# Single swaps in a nanobody designed against a BrnT family toxin

The target was a bacterial toxin of the BrnT family.

Target sequence: MRLRYLDWDETIVKHIARHNITPNEVEEAFEGKHLVYKSRDGRYTLLGRSSAGRYLMIAFVVKVGIVHVITSRDMNRAEKKRYQ

Starting nanobody, numbered sequentially along the chain: QVQLQESGGGSVQAGGSLKLSCAASGRTSSINIMGWFRQAPGQDREFVATIFRSGLPFYADSVKGRFTISRDNAKNTGYLQMNSLKPEDTAVYYCAAGRSGWLARPEGYSYWGQGTQVTVSS

The predicted pose of the binder on its target:
């Protein structure tokens, strides 16, 4: 199923900017090849890549069928291994 | 129930500037994001910039530092100041508006203008 329903919170946009990550890069990772799994804290984790090839980890929740990004950062070594 | 009207397009030489405007009318209280997309012949519609009602802007990498998005909430009007224009900026520019969906994807925008042509000659 394609993730057509995504809502951005301005606070989250500002938060990911601290990691030099833009909404465009996050959205590219959602639309491209990605791995999604449920985290231990009840959130979802997406491992994906921007069109420029950046390896991104994205934490999100789903409420009423809508994706809400919580944070994003570059993948660590273990996450890159899992992605591949 | 929102109508968007673009203005300010035209032709300029490389290095020149243009300012686009987008006037919104109708149920404008539903608008949280106002943005600009562009489409060159034979290409998909490309994200340019978006601004939240708060004034927080977001830009595509290709225009960052050259373009400035702004809005006047009292006039329900968005603006795109385009400086240091290049021939590759030539496109039809579309104003778009929505609540808070995808920011850099057309699917996040519920309302669209008809487009205004921008042509940049070398």
């Amino acid at each position: 199923m394609r993730l057509r329903y995504l809502d951005w919170d301005e606070t989250i946009v500002k938060h990911i900017a601290r990691h030099n990550i833009t909404p465009n890069e996050v959205e590219e990772a959602f639309e491209g090849k990605h791995l999604v799994y449920k985290s231990r804290d009840g959130r979802y984790t997406l491992l994906g890549r921007s069109s420029a090839g950046r390896y991104l980890m994205i934490a999100f929740v789903v409420k009423v069928g809508i994706v809400h990004v919580i944070t994003s950062r570059d993948m660590n070594r273990a996450e890159k291994k899992r992605y591949q | 129930q929102v109508q968007l009207q673009e203005s300010g397009g035209g032709s300029v030489q490389a290095g020149g500037s243009l300012k686009l405007s987008c006037a919104a009318s109708g149920r404008t209280s539903s608008i949280n994001i106002m943005g600009w997309f562009r489409q060159a012949p034979g290409q998909d519609r490309e994200f340019v910039a978006t601004i939240f009602r708060s004034g927080l802007p977001f830009y595509a990498d290709s225009v960052k530092g050259r373009f400035t998005i702004s809005r006047d909430n009292a006039k329900n009007t968005g603006y795109l100041q385009m400086n240091s224009l290049k021939p590759e900026d030539t496109a039809v520019y579309y104003c778009a508006a929505g609540r808070s969906g995808w920011l850099a994807r057309p699917e996040g925008y519920s309302y669209w203008g008809q487009g205004t042509q921008v042509t940049v000659s070398s």

All structures and outcomes were computed, and none was measured by experiment.

## 1. S54Y

All told, the S54Y variant was predicted to bind more weakly than the starting design. The nanobody's S54, in CDR2, had formed a hydrogen bond with the target's E10. With tyrosine there, the complex could not be modelled reliably, so the new contacts were unknown. Serine was retained.

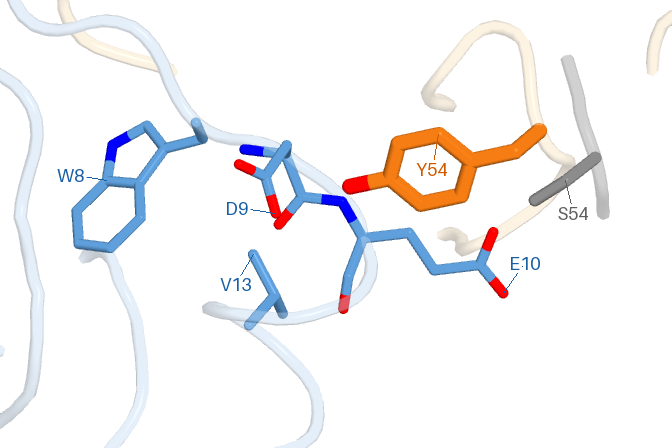
S54Y near target residues W8, D9, E10 and V13, with the old side chain in gray, the new one in orange and the target in blue. In every panel, a dashed line is a polar contact in that particular model; the discussion ignores those that don't recur across predictions.

## 2. G101A

Between the starting design and the G101A variant, the predicted better binder was the starting design. In CDR3, glycine only grazed the target's L6, D7 and W8, and alanine added just a faint contact with E27. The nanobody's S100 gained a hydrogen bond to the target's W8 backbone, but its R105 stopped packing against target residues E27 and E31. The added methyl may have shifted the loop, and glycine stayed.

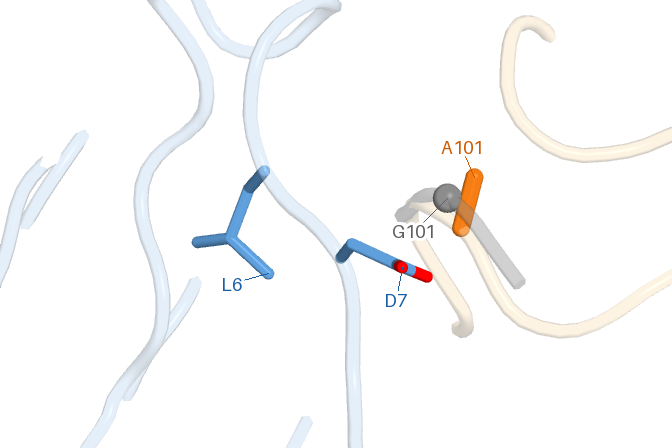
G101A beside target residues L6 and D7.

## 3. A104T

The A104T swap moved predicted binding upward. Alanine at this CDR3 position lay against the target's N24 and hydrogen-bonded through its backbone to E27. Threonine kept both contacts and added a side-chain hydrogen bond to E27, which probably outweighed the lost packing between that glutamate and the nanobody's R105. The variant became the best design so far.

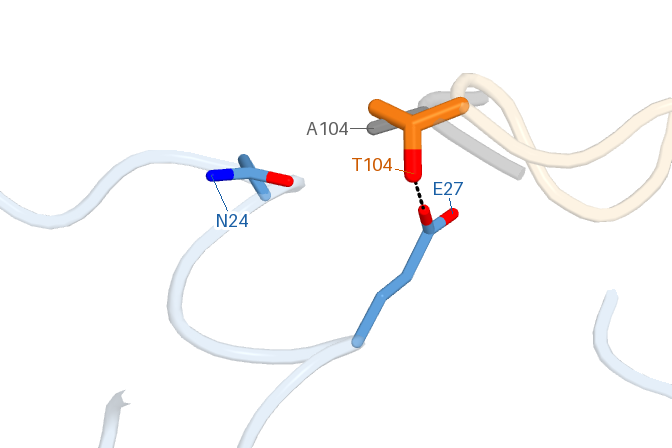
A104T with target residues N24 and E27.

## 4. T104M

The expected effect of T104M on affinity was detrimental. Methionine preserved the packing on the target's N24 and the backbone bond to E27, but had no hydroxyl for the second bond. The nanobody's F58 and W102 also lost contact with target residues T22 and E31, respectively. The site appeared to prefer a short polar side chain, and threonine was kept.

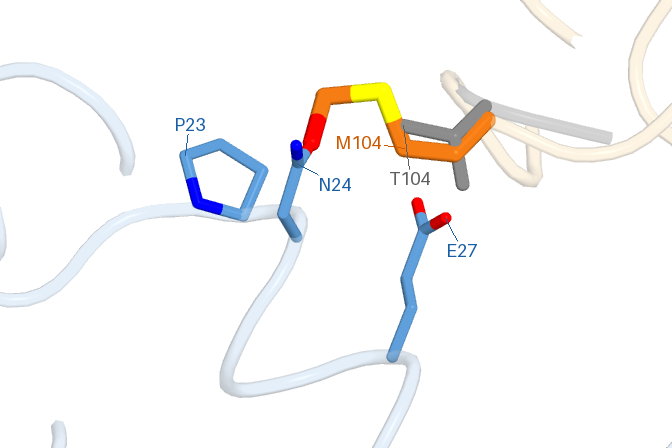
T104M with target residues P23, N24 and E27.

## 5. L56K

Overall, the L56K variant was predicted to bind more weakly than the best design so far. Leucine in CDR2 had rested on the target's E10, V13 and K14, whereas lysine merely brushed E10. The nanobody's F58 also lost its contact with the target's N24. A positive charge near the target's K14 may have been a poor exchange for nonpolar packing, and the swap was dropped.

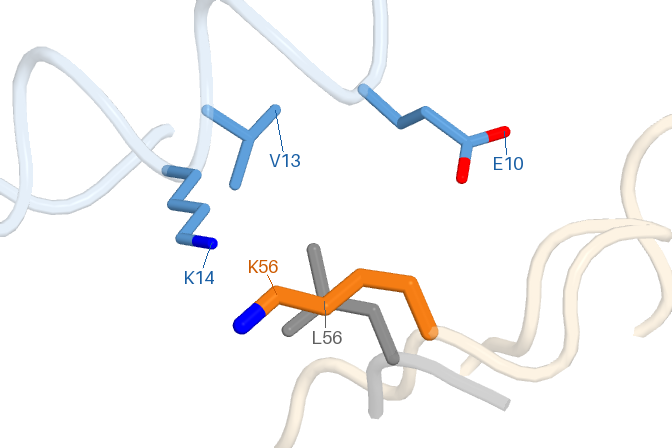
L56K facing target residues E10, V13 and K14.

## 6. L56Y

Of the best design so far and its L56Y variant, the variant was the stronger predicted binder. Tyrosine packed against the target's E10 and K14 but gave up leucine's contact with V13, so the contacts alone did not explain the gain. A broad, uncharged ring may have covered the aliphatic parts of those side chains better. Y56 was carried forward with T104.

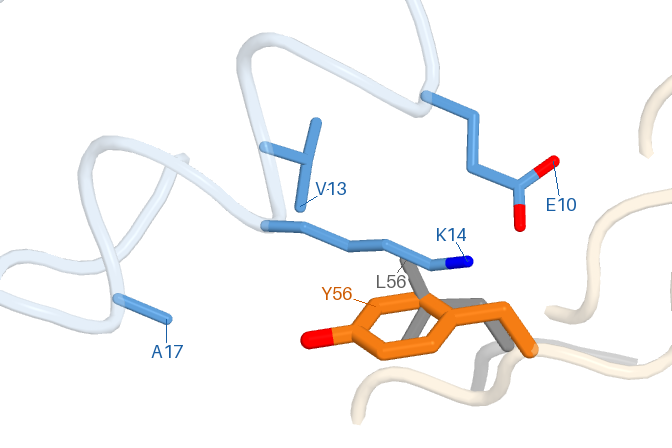
L56Y facing target residues E10, V13, K14 and A17.

## 7. S54Y

Made in the design carrying Y56 and T104, S54Y sent predicted binding sharply downward. Tyrosine packed on the target's E10 and bonded to it through the backbone, replacing serine's side-chain hydrogen bond. The nanobody's Y56 also gained a backbone bond to that glutamate, and its F52 reached the target's W8. These additions did not account for the decline, though the bulky ring may have forced a less favorable loop position. Serine remained.

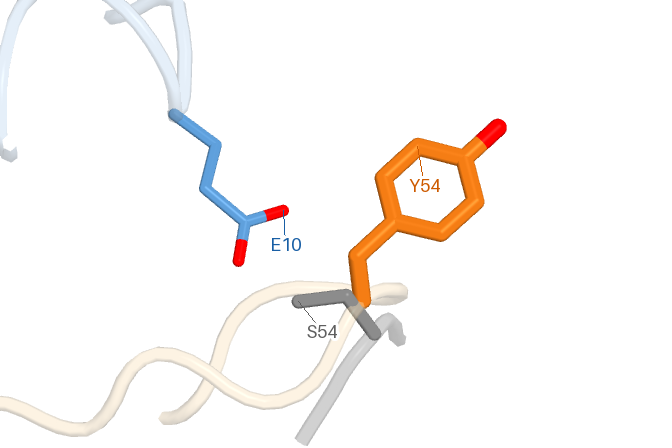
S54Y next to target residue E10.

## 8. L103R

The computed effect of L103R on affinity was strongly detrimental. Leucine in CDR3 had packed against the target's W8 and P23, with its backbone bonded to E27. The arginine variant gave no trustworthy model of the complex. A long, charged side chain was presumably ill suited to this hydrophobic spot, and leucine was retained.

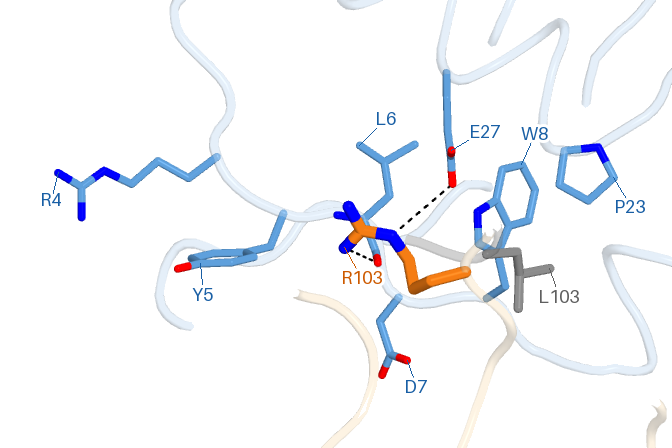
L103R among target residues including L6, W8, P23 and E27.

## 9. F58L

All told, the F58L variant was predicted to bind more strongly. Phenylalanine in CDR2 had lain on the target's T22 and P23, while leucine contacted V13 and P23. Trading a polar neighbor for a hydrophobic one plausibly helped, particularly as V13 had lost its partner at nanobody position 56. The variant, carrying Y56, L58 and T104, became the best design so far.

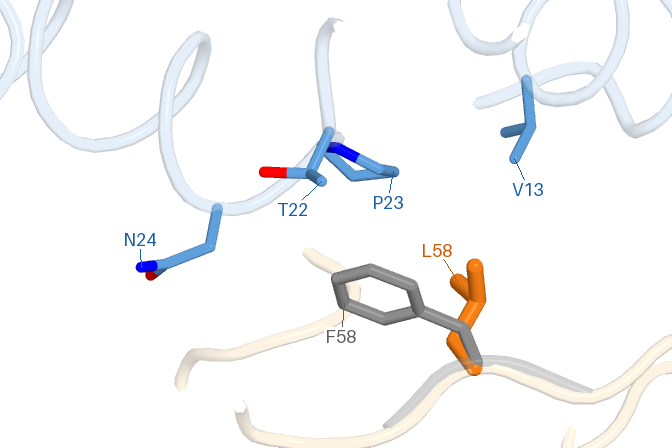
F58L with target residues V13, T22, P23 and N24.

## 10. S100G

Between the best design so far and the S100G variant, neither was clearly the better predicted binder. Serine in CDR3 had hydrogen-bonded to the target's D7. Glycine lost that bond but formed a backbone-to-backbone bond with the target's W8, and the two changes may have cancelled. Serine stayed.

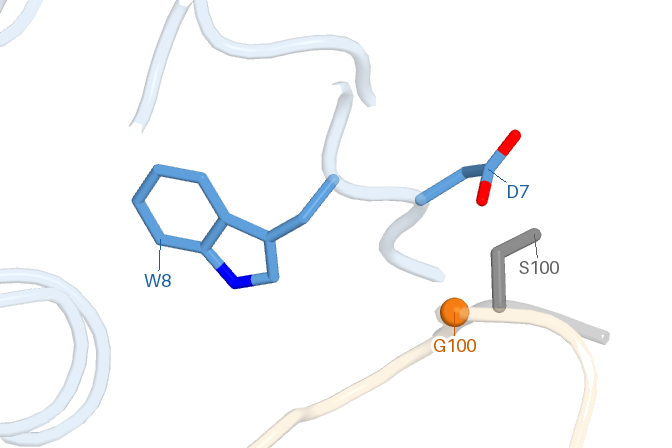
S100G beside target residues D7 and W8.

## 11. L103I

With L103I, predicted binding went down. Like leucine, isoleucine packed on the target's W8 and P23 and kept the backbone bond to E27, so the contacts offered no explanation. Branching closer to the backbone may have fitted the site less well, suggesting that shape mattered alongside hydrophobicity. The swap was not kept.

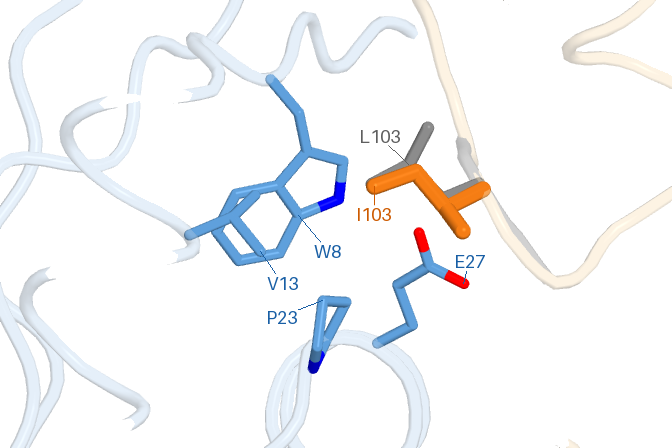
L103I with target residues W8, V13, P23 and E27.

## 12. S110A

Essentially no effect on affinity was expected from S110A. Neither serine nor alanine at this CDR3 position made lasting contact with the target, which probably left the hydroxyl little to contribute. The best design so far was unchanged.

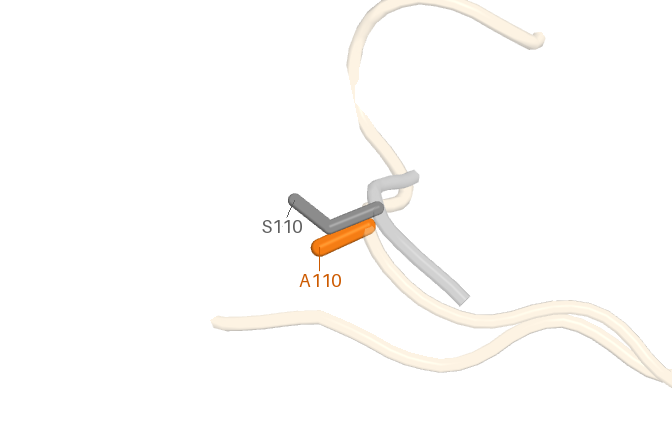
S110A, with no target residue close enough to be drawn.

## 13. S54E

On balance, the S54E variant was predicted to bind more weakly. Glutamate lost serine's hydrogen bond to the target's E10 and scarcely reached that residue, although the nanobody's F52 and Y56 picked up contacts with target residues D9 and V13, respectively. Like charges may have kept the two glutamates apart. As with tyrosine, a larger residue had displaced a small hydrogen-bond donor, and serine was retained.

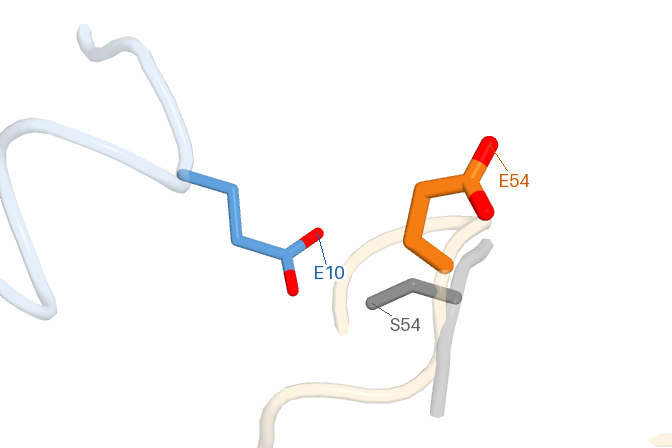
S54E next to target residue E10.

## 14. Y56V

Of the best design so far and the Y56V variant, the former was predicted to bind better. By this step, tyrosine's only steady packing partner was the target's K14. Valine kept that contact, but the nanobody's L58 no longer reached the target's V13. The smaller side chain probably covered less of the helix and supported its neighbor less well, so tyrosine stayed.

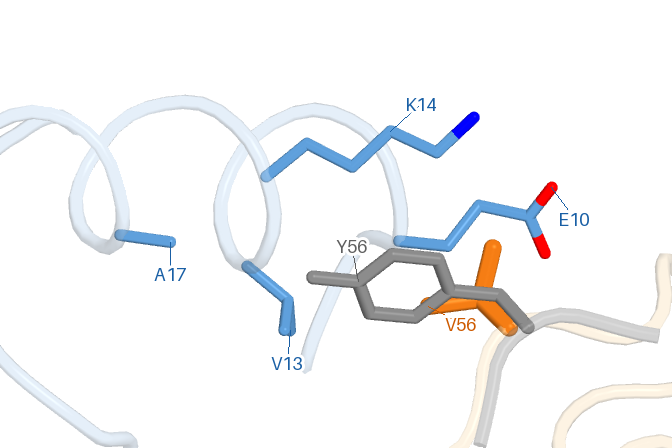
Y56V facing target residues E10, V13, K14 and A17.

## 15. Y56D

The Y56D swap lowered predicted binding steeply. Aspartate replaced tyrosine's packing on the target's K14 with a salt bridge, but also sat close to the like-charged E10. The nanobody's L58 again lost contact with the target's V13. Repulsion and lost packing probably outweighed the salt bridge, and the swap was discarded.

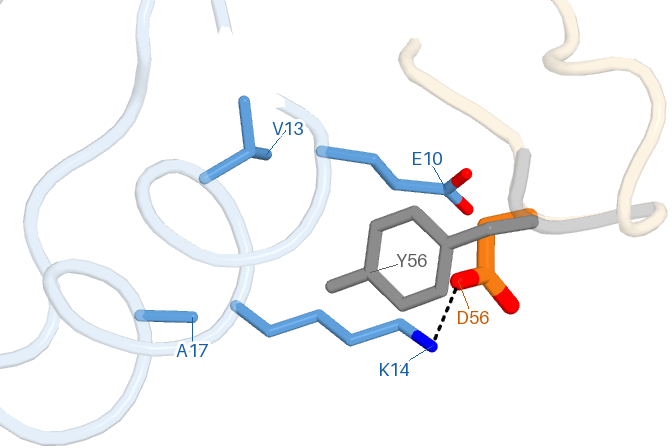
Y56D facing target residues E10, V13, K14 and A17.

## 16. S100Y

The modelled effect of S100Y on affinity was unfavorable. Tyrosine lay against the target's D7 instead of hydrogen-bonding to it and, unlike glycine, gained no backbone bond to W8. Ring packing seemed a poor substitute for a polar contact beside this aspartate, and serine was kept.

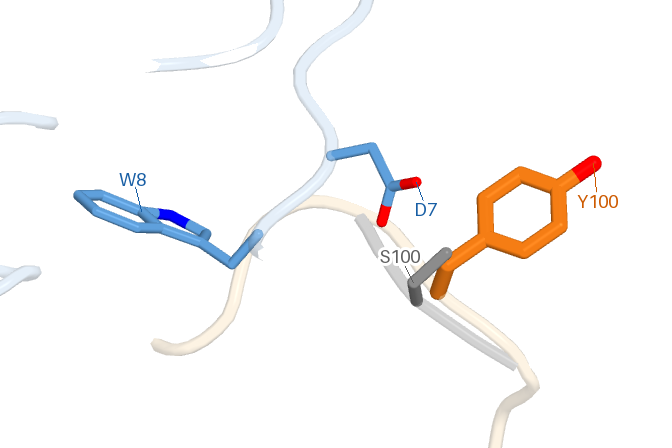
S100Y beside target residues D7 and W8.

## 17. S100N

All told, the S100N variant was predicted to bind about as well as the best design so far. Asparagine preserved the hydrogen bond to the target's D7 and added a backbone-to-backbone bond with W8. The second bond brought no evident benefit, suggesting that one at this position was enough. Serine remained in place.

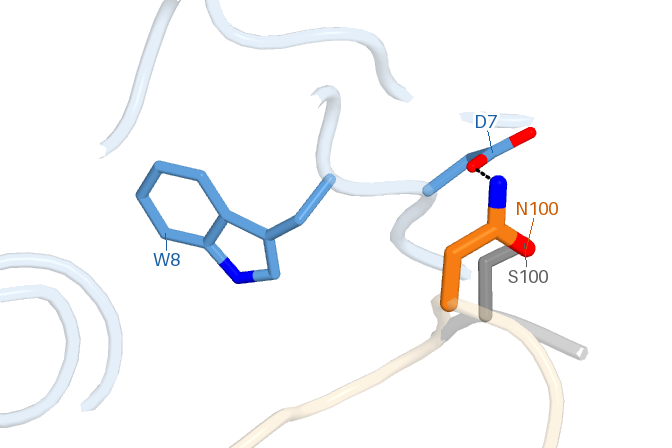
S100N beside target residues D7 and W8.

## 18. T104K

Between the best design so far and the T104K variant, the former was by far the better predicted binder. In that design, threonine hydrogen-bonded to the target's N24 and E27, packed on N24 and held a backbone bond to E27. With lysine, no dependable binding arrangement emerged, despite the nearby negative charge. As with methionine, the side chain may have been too long for the site, and threonine was retained.

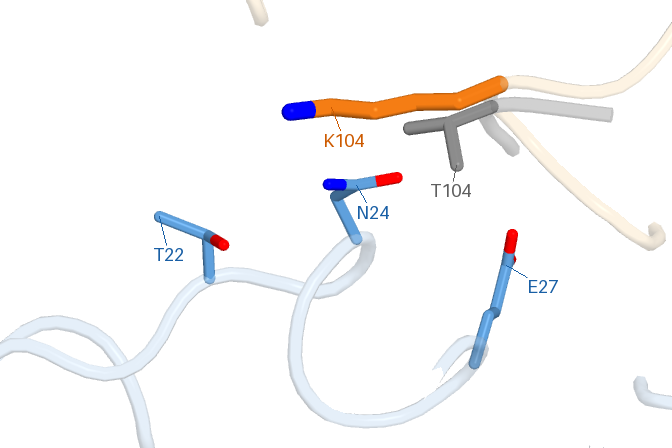
T104K near target residues T22, N24 and E27.

## The best design and what the target favored

The best design overall carried L56Y, F58L and A104T. It was predicted to bind far better than the starting nanobody, and its interface was modelled with confidence.

Final sequence: QVQLQESGGGSVQAGGSLKLSCAASGRTSSINIMGWFRQAPGQDREFVATIFRSGYPLYADSVKGRFTISRDNAKNTGYLQMNSLKPEDTAVYYCAAGRSGWLTRPEGYSYWGQGTQVTVSS

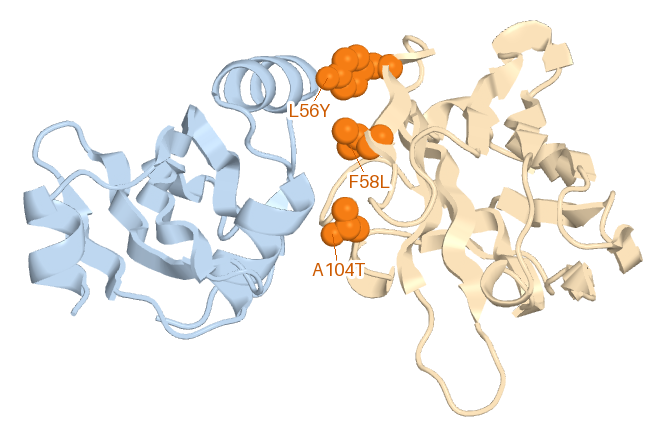
The final complex, with the target in pale blue, the nanobody in pale orange and the side chains that differ from the start as orange spheres.

Nanobody residues 102 to 105 in CDR3 carried much of the modelled interface. W102 packed against the target's L6, E27, F30 and E31 and hydrogen-bonded to the backbone of R4 and L6. R105 formed salt bridges with the target's E27 and E31 and a hydrogen bond with N24. Neither nanobody residue was varied, so their importance was inferred from contacts alone. Between them, the predictions favored leucine at 103 against the target's W8 and P23, and a short hydroxyl-bearing threonine at 104 for N24 and E27. Nearby, they preferred glycine to alanine at nanobody position 101 and accepted serine, asparagine or glycine at 100, each of which made a hydrogen bond to the target.

In CDR2, the predictions favored a small hydrogen-bond donor at 54 for the target's E10, on which the nanobody's unvaried F52 also packed. They favored a large uncharged ring at 56 over the target's K14, and leucine at 58 spanning its V13 and P23.

The predictions argued against bulky rings at nanobody positions 54 and 100, long side chains at 104, and isoleucine at 103 or valine at 56. Every charge introduced, at 54, 56, 103 or 104, weakened predicted binding, even where it formed a salt bridge. On this largely acidic surface, the predictions favored well-fitted neutral side chains and short-reach hydrogen bonds over added charge.